Design review: a minibinder against polyketide cyclase

The target was a polyketide cyclase, possibly a single domain of the protein.

Target sequence: MPRFAHTLSVSAPPSAIFAIVDDVSQTPTWLSRCTGIDKLDPGTNDVGTRLRYHYADGRRTGVMDGQIVAREPDRHFAMKFTDRMMDVTVDFVAASDGVGTTLTHTIDIATKGFGRAFGPVIKRQLPKQTLDAMTSLKRLAEQRTSA

Starting design, a minibinder of 92 residues: MPFNMSKEEFKQEMADRSVRRFYEEGKSPEEVKEVLEELLREQGIKVEKHSPYFEEFPFLLENGKIESPEEIAEFVKNIHDDIIEEEEKAAQ

A model of the two together, with the target as the first chain:
Amino acid sequence: MPRFAHTLSVSAPPSAIFAIVDDVSQTPTWLSRCTGIDKLDPGTNDVGTRLRYHYADGRRTGVMDGQIVAREPDRHFAMKFTDRMMDVTVDFVAASDGVGTTLTHTIDIATKGFGRAFGPVIKRQLPKQTLDAMTSLKRLAEQRTSA
Amino acid sequence: MPFNMSKEEFKQEMADRSVRRFYEEGKSPEEVKEVLEELLREQGIKVEKHSPYFEEFPFLLENGKIESPEEIAEFVKNIHDDIIEEEEKAAQ
């Protein structure tokens, strides 16, 4: 099963990074294929908070339903999303490194149904998309910290 | 299409044909899809039962989600294996 992990040094405290990733309304500003994430349960982002992820890719649009599966303020945020083709776990872990933050992002994908054919697509697309997203998130967090 | 083609020979033919039509002959993604559908119909498979694969394939090519000859061949072989597995289960 494909698993992709990426680690970056971010010149911002963990709180600046998690102010972005924990607020799912901001996700489209740094994740290019995301058109929105709806919280289906109001209130705080507790584990089990239901989510609906919206994406666009070329002329294709789609949704995945999910939930928050881990949350430790300023340290860990993880979500799981599902559709008929795959289960996706998205994970962010941060540690202060004295001058900023070491941020690790992990994506796990379990394919199912007709999605089992999509290995080449996942292998080609996901590392590039993950790196681009992490680079954008780093830039956004650093901009907000230095301003 | 040769008679008595084994499953492995047919799988390889589907993959080779897809790569040739797309890269060597400049066919559109939709035209390549239609070739695959016809190959399966020649084997007696009702491709309408497997429509998600054929709905996705042109999109993947059009948008560069698979691009290299190796990626195209692997995807086509994967859908072949899934389709044959489903057909064999249905025949039991």

The site centred on a helical stretch of the target, where nonpolar F114, A117, F118, P120 and V121 lay alongside R116, R124, Q125 and K128. Target D57, R59, R60 and M85 formed an adjoining patch. The binder faced the site with helix 3, helix 4 and the loop between them.

All structures and outcomes here were computed rather than measured, and real binding may differ. Each step applied edits to the best binder so far, called the incumbent.

Step 1. K11R/D82L changed a helix 1 lysine with no lasting target contact and a helix 4 aspartate that formed a salt bridge with target R116. The pair was flagged as probably binding far tighter than the start, and it became the incumbent. L82 packed against target R116 and A117, while R11 stayed out of the interface. Nonpolar packing by the leucine was the likelier cause, although the edits were not separated.

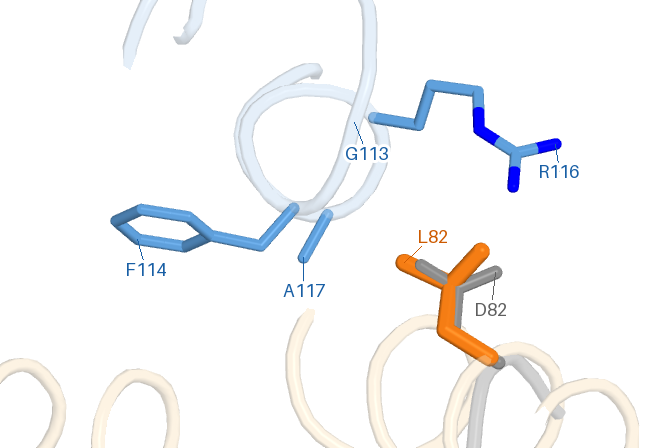
D82L beside target G113, F114, R116 and A117, with the old side chain gray, the new one orange and target residues blue. Throughout, dashed lines are the polar contacts of just the one model drawn; the discussion ignores those that don't recur across predictions.

Step 2. F59K/G64E replaced a helix 3 ring lying against target D57 and R60, and a loop glycine with backbone hydrogen bonds to target R124 and Q125. For predicted binding, the pair was highly detrimental and was dropped. K59 touched only target R60, E64 made no stable contact, and the binder shifted, taking its L60 and I66 off target V121. A positive charge beside arginine, a less flexible loop, or both may have been responsible.

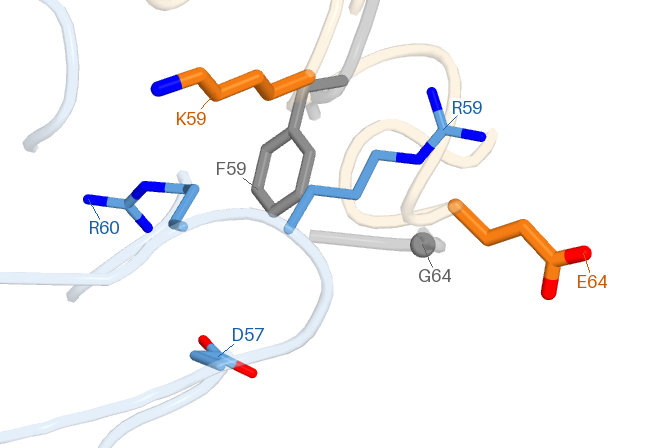
F59K/G64E with target D57, R59 and R60.

Step 3. Y53F/F59K/I72F combined the same lysine with edits to Y53, which rested on target F114 and A117, and to I72, outside the interface. The set rendered the binder far less potent in prediction and was not kept. F53 retained the tyrosine's partners, F72 remained unengaged, and K59 lay against target R59 and R60. Suspicion fell on exchanging a ring for a cation among arginines.

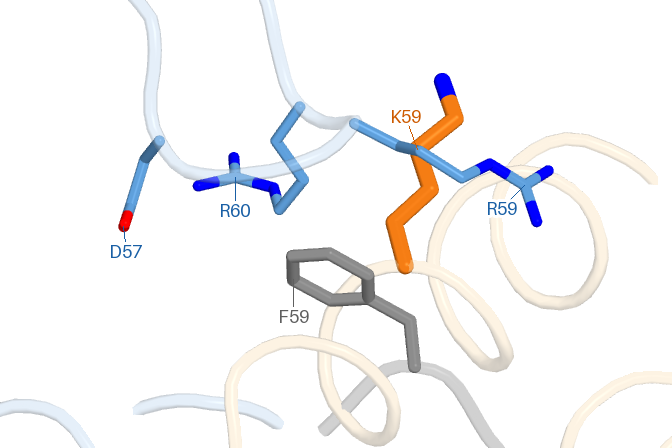
F59K with target D57, R59 and R60.

Step 4. F59A/G64A/K65E removed the ring beside target D57 and R60, the hydrogen-bonded glycine, and a loop lysine that paired with target D57 and touched Q125. The variant was flagged as probably far looser than the incumbent, which stayed. A59 reached only target R60. A64 met target V121 and E65 paired with target K128, but binder L60 and I66 lost their hold on V121, a loss the new contacts apparently could not offset.

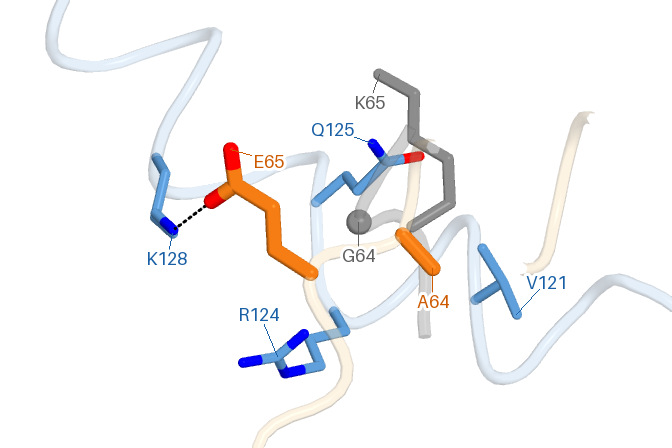
K65E/G64A with target V121, R124, Q125 and K128, the old binder laid onto the new pose.

Step 5. F59D/E67Q/L82D altered the ring on target D57 and R60, a loop glutamate paired with target R124, and the leucine on target R116 and A117. Its expected effect on binding was severely detrimental, and it was discarded. The binder could not be placed reliably, so no contacts were available to explain the result.

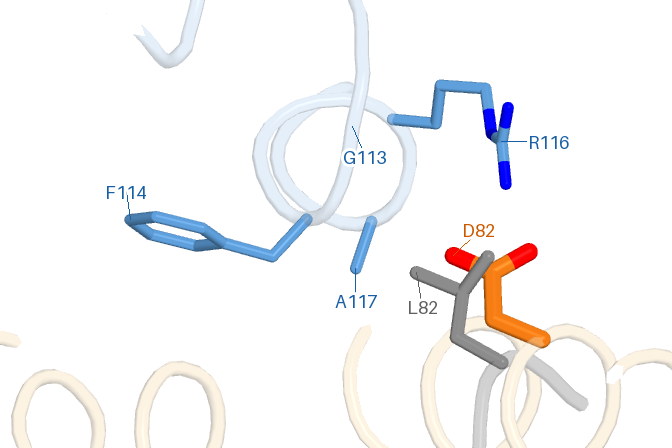
L82D with target G113, F114, R116 and A117.

Step 6. S18A/E56I/F75V changed a helix 1 serine outside the interface, a helix 3 glutamate that paired with target R60 and touched F118, and a helix 4 ring on target A117 and F118. The edits rendered the binder more potent in prediction, and all three entered the incumbent. I56 packed against target R60, M85, F114 and F118. V75 kept target F118, which binder I79 now reached too, and binder E62 and E67 gained salt bridges to target R59 and K128, respectively. Broader nonpolar packing and the new charge pairs plausibly outweighed some lost contact with target P120, but no single edit could be credited.

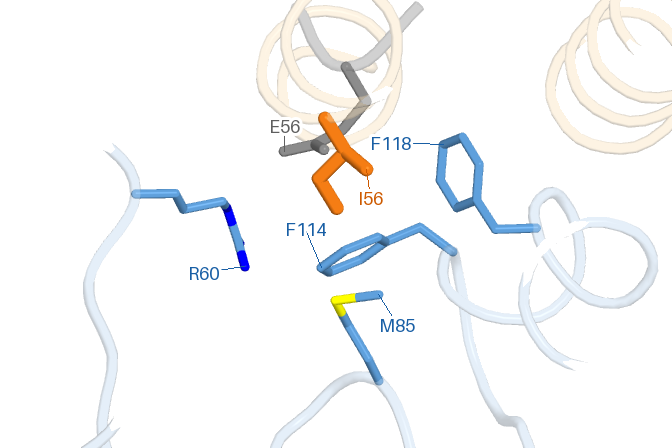
E56I with target R60, M85, F114 and F118.

Step 7. F59Y/L60K added a hydroxyl to the ring on target D57 and R60 and replaced a helix 3 leucine touching target F118 and V121. The pair was flagged as probably looser and was set aside. Y59 kept its packing and added hydrogen bonds to the target backbone, whereas K60 lost target V121 and binder I79 left target F118. Placing a charge against a nonpolar surface seemed the likelier cost.

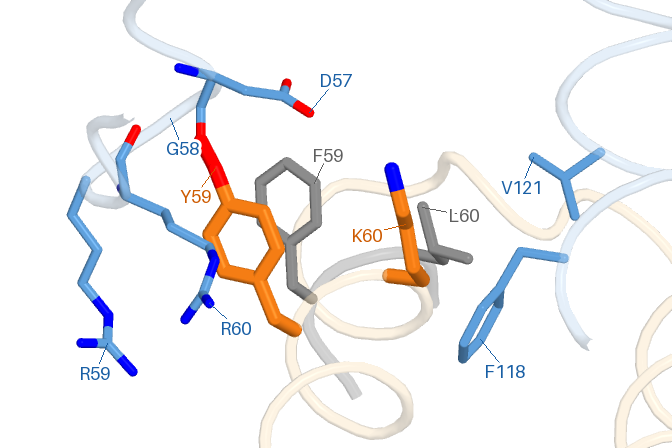
F59Y/L60K with target D57, G58, R59, R60, F118 and V121.

Step 8. I56R/E67R replaced the isoleucine among target R60, M85, F114 and F118, and the glutamate bonded to target R124, Q125 and K128. As far as modelled binding went, this was strongly detrimental, and the incumbent stood. R56 sat close to target R60 and lost F114, while R67 sat close to target R124. Repulsion at both positions, together with the missing salt bridges, was a reasonable explanation.

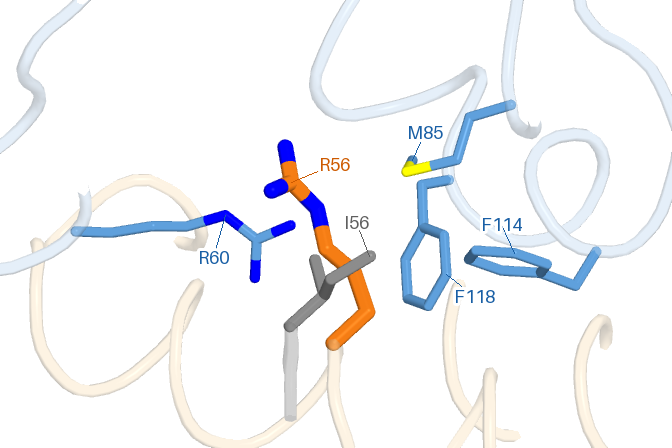
I56R with target R60, M85, F114 and F118.

Step 9. F59Q/E71N/L82F changed the ring on target D57 and R60, a helix 4 glutamate grazing target P120, V121 and R124, and the leucine on target R116 and A117. The edits lowered predicted potency and were not retained. Q59 lost target D57, N71 hydrogen-bonded to target R124, and F82 kept the leucine's partners. Reduced packing at 59 may have mattered, though a poorer fit at 82 was also possible.

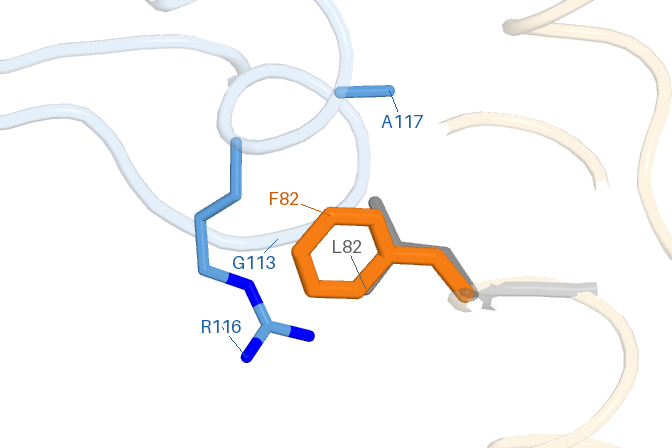
L82F with target G113, R116 and A117.

Step 10. K65L/E74L/L82W replaced the lysine paired with target D57, a helix 4 glutamate against target P120, and the leucine on target R116 and A117. The variant was flagged as probably much looser and was rejected. No dependable bound arrangement emerged, so crowding by tryptophan or the loss of charged side chains remained conjecture.

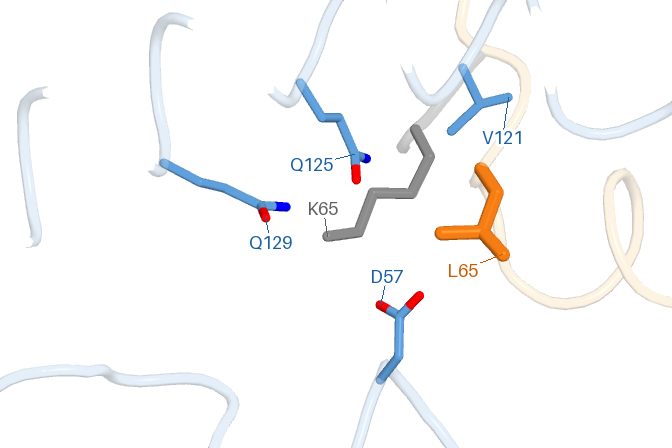
K65L with target D57, V121, Q125 and Q129.

Step 11. F57I/E74M changed a helix 3 ring that only brushed target F118 and the glutamate against target P120. In terms of computed binding, the pair was very detrimental, leaving the incumbent in place. I57 had no persistent contact, M74 still met target P120, and binder I79 lost target F118. These small changes did not readily explain so large a decline.

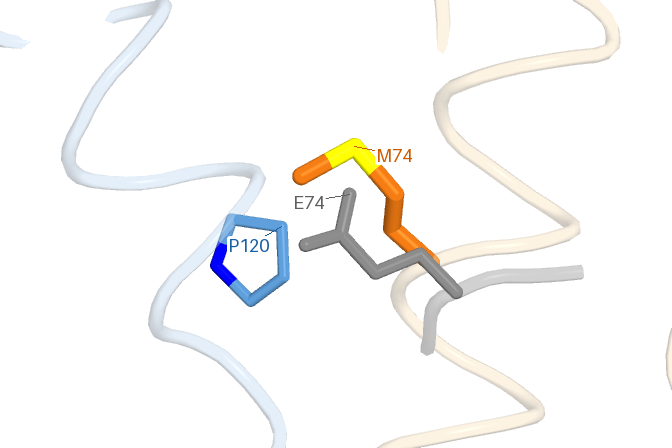
E74M with target P120.

Step 12. F57W/F59E enlarged the ring brushing target F118 and put an acid in place of the ring on target D57 and R60. This left the binder less potent by prediction and was not carried forward. W57 did not engage the target. E59 formed a salt bridge and a backbone hydrogen bond with target R60 but lost D57, and binder E62 lost target R59. The new charge pair seemed insufficient compensation.

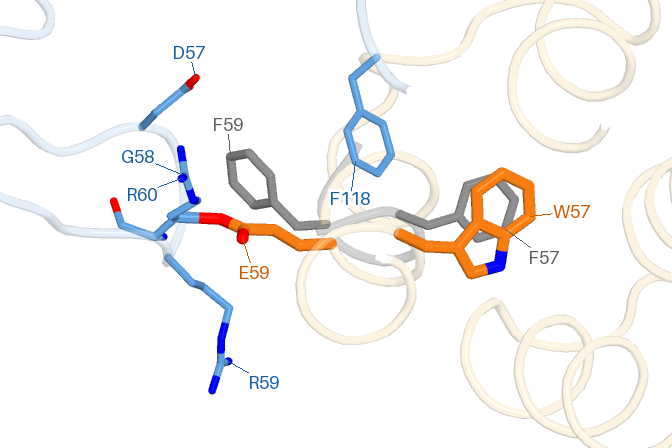
F59E/F57W with target D57, G58, R59, R60 and F118.

Step 13. Y53W/E85N changed the helix 3 tyrosine on target F114 and A117 and a helix 4 glutamate paired with target R116. The pair was flagged as probably far looser, and the incumbent held. W53 only skimmed target F114, and N85 made no lasting contact. Lost packing and the lost salt bridge could both have contributed.

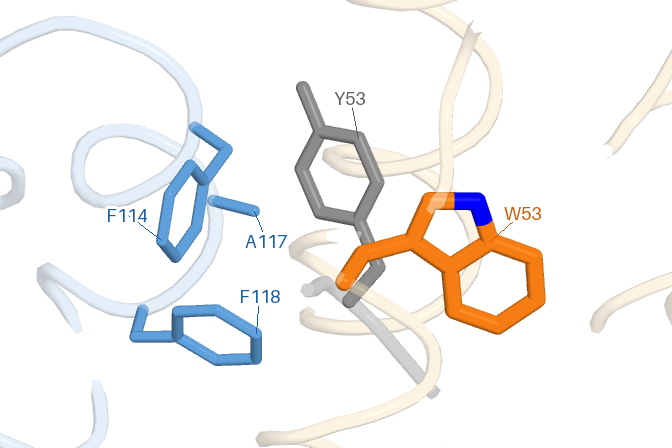
Y53W with target F114, A117 and F118.

Step 14. P52V/Y53V/N78L replaced the proline on target F114, the tyrosine on target F114 and A117, and a helix 4 asparagine hydrogen-bonded to the backbone of target A117. For expected binding, the set was highly detrimental and was dropped. The modelled complex was too uncertain to read. A leucine side chain cannot make that hydrogen bond and valine has less reach than tyrosine, but neither was established as the cause.

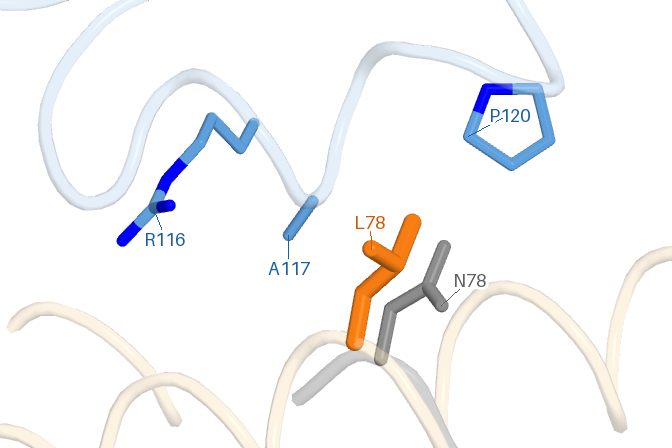
N78L with target R116, A117 and P120.

Step 15. E67A/N78Y removed the glutamate bonded to target R124, Q125 and K128 and the asparagine bonded to target A117. The edits made the binder far less potent in prediction and were discarded. A67 lost contact, and Y78 lay on target A117 and P120 without the hydrogen bond. The binder moved, parting its I56 from target M85 and its L60 from target F118, which suggested that the original polar contacts helped position it.

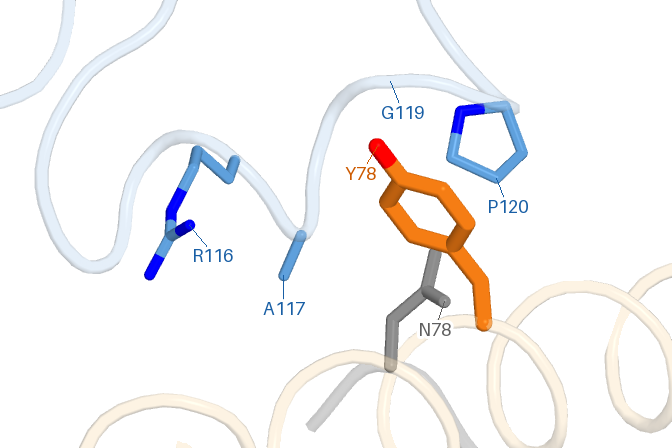
N78Y with target R116, A117, G119 and P120.

Step 16. P52E/I56E/K65Q changed the proline on target F114, the isoleucine among target R60, M85, F114 and F118, and the lysine paired with target D57. The variant was flagged as probably indistinguishable from the incumbent, which was retained. E52 kept target F114 and paired with target R84. E56 paired with target R60 while touching M85 and F118, and Q65 hydrogen-bonded to target R124 and Q125. These polar contacts may have balanced what was given up.

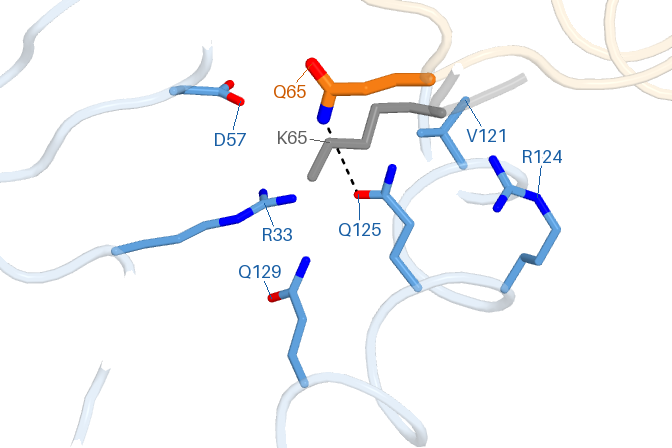
K65Q with target R33, D57, V121, R124, Q125 and Q129.

Step 17. K65L/I72Q/L82D replaced the lysine paired with target D57, a helix 4 isoleucine outside the interface, and the leucine on target R116 and A117. As far as predicted binding went, the set was strongly detrimental and was not kept. L65 met target V121 and R124 but lost D57, Q72 stayed unengaged, and binder E62 lost target R59. D82 traded packing for a salt bridge to target R116, a plausible cost given step 1, though the other edits may have shared the blame.

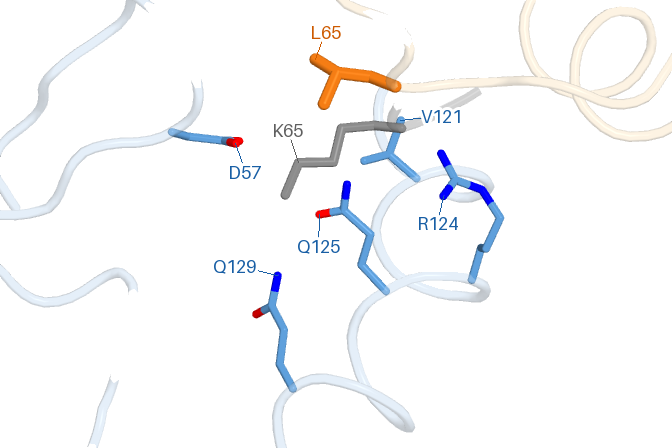
K65L with target D57, V121, R124, Q125 and Q129.

The highest-ranked variant was the incumbent from step 6, carrying K11R/S18A/E56I/F75V/D82L. It was predicted to bind far better than the start, with a confidently modelled interface.

Final sequence: MPFNMSKEEFRQEMADRAVRRFYEEGKSPEEVKEVLEELLREQGIKVEKHSPYFEIFPFLLENGKIESPEEIAEVVKNIHDLIIEEEEKAAQ

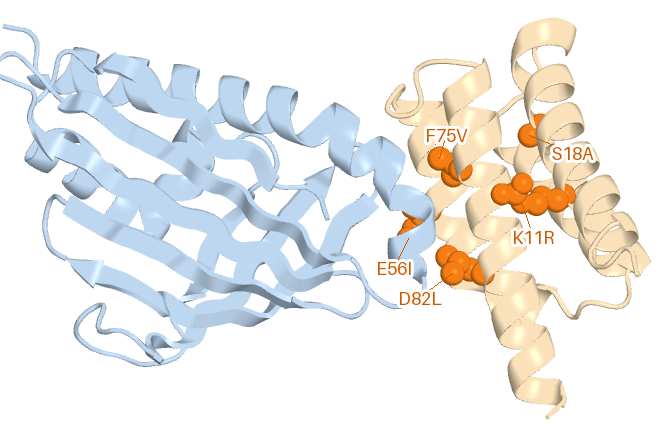
The whole final complex, with the target pale blue, the binder pale orange and side chains that differ from the start as orange spheres.

The predictions favored a nonpolar centre bordered by acids facing the target's basic residues, although every step combined edits and so each preference remained an inference. Binder I56, L60, V75 and I79 covered target F118, with L60 and I66 on target V121 and P52 and Y53 on target F114. Leucine at 82, against target R116 and A117, fared better than aspartate or aromatic rings. The best design also kept phenylalanine at 59, asparagine at 78 for the target backbone, and glutamates at 62, 67 and 85 for target R59, R124 with K128, and R116, respectively. Glutamates at 52 and 56 with glutamine at 65 were tolerated as a set.

The predictions disfavored positive charge at binder positions 56, 59, 60 and 67, tryptophan or valine at 53, leucine or glutamate at 65, and replacement of F57, F59, G64, E74 or N78. A new salt bridge was no assurance of tighter predicted binding when existing packing was lost along with it.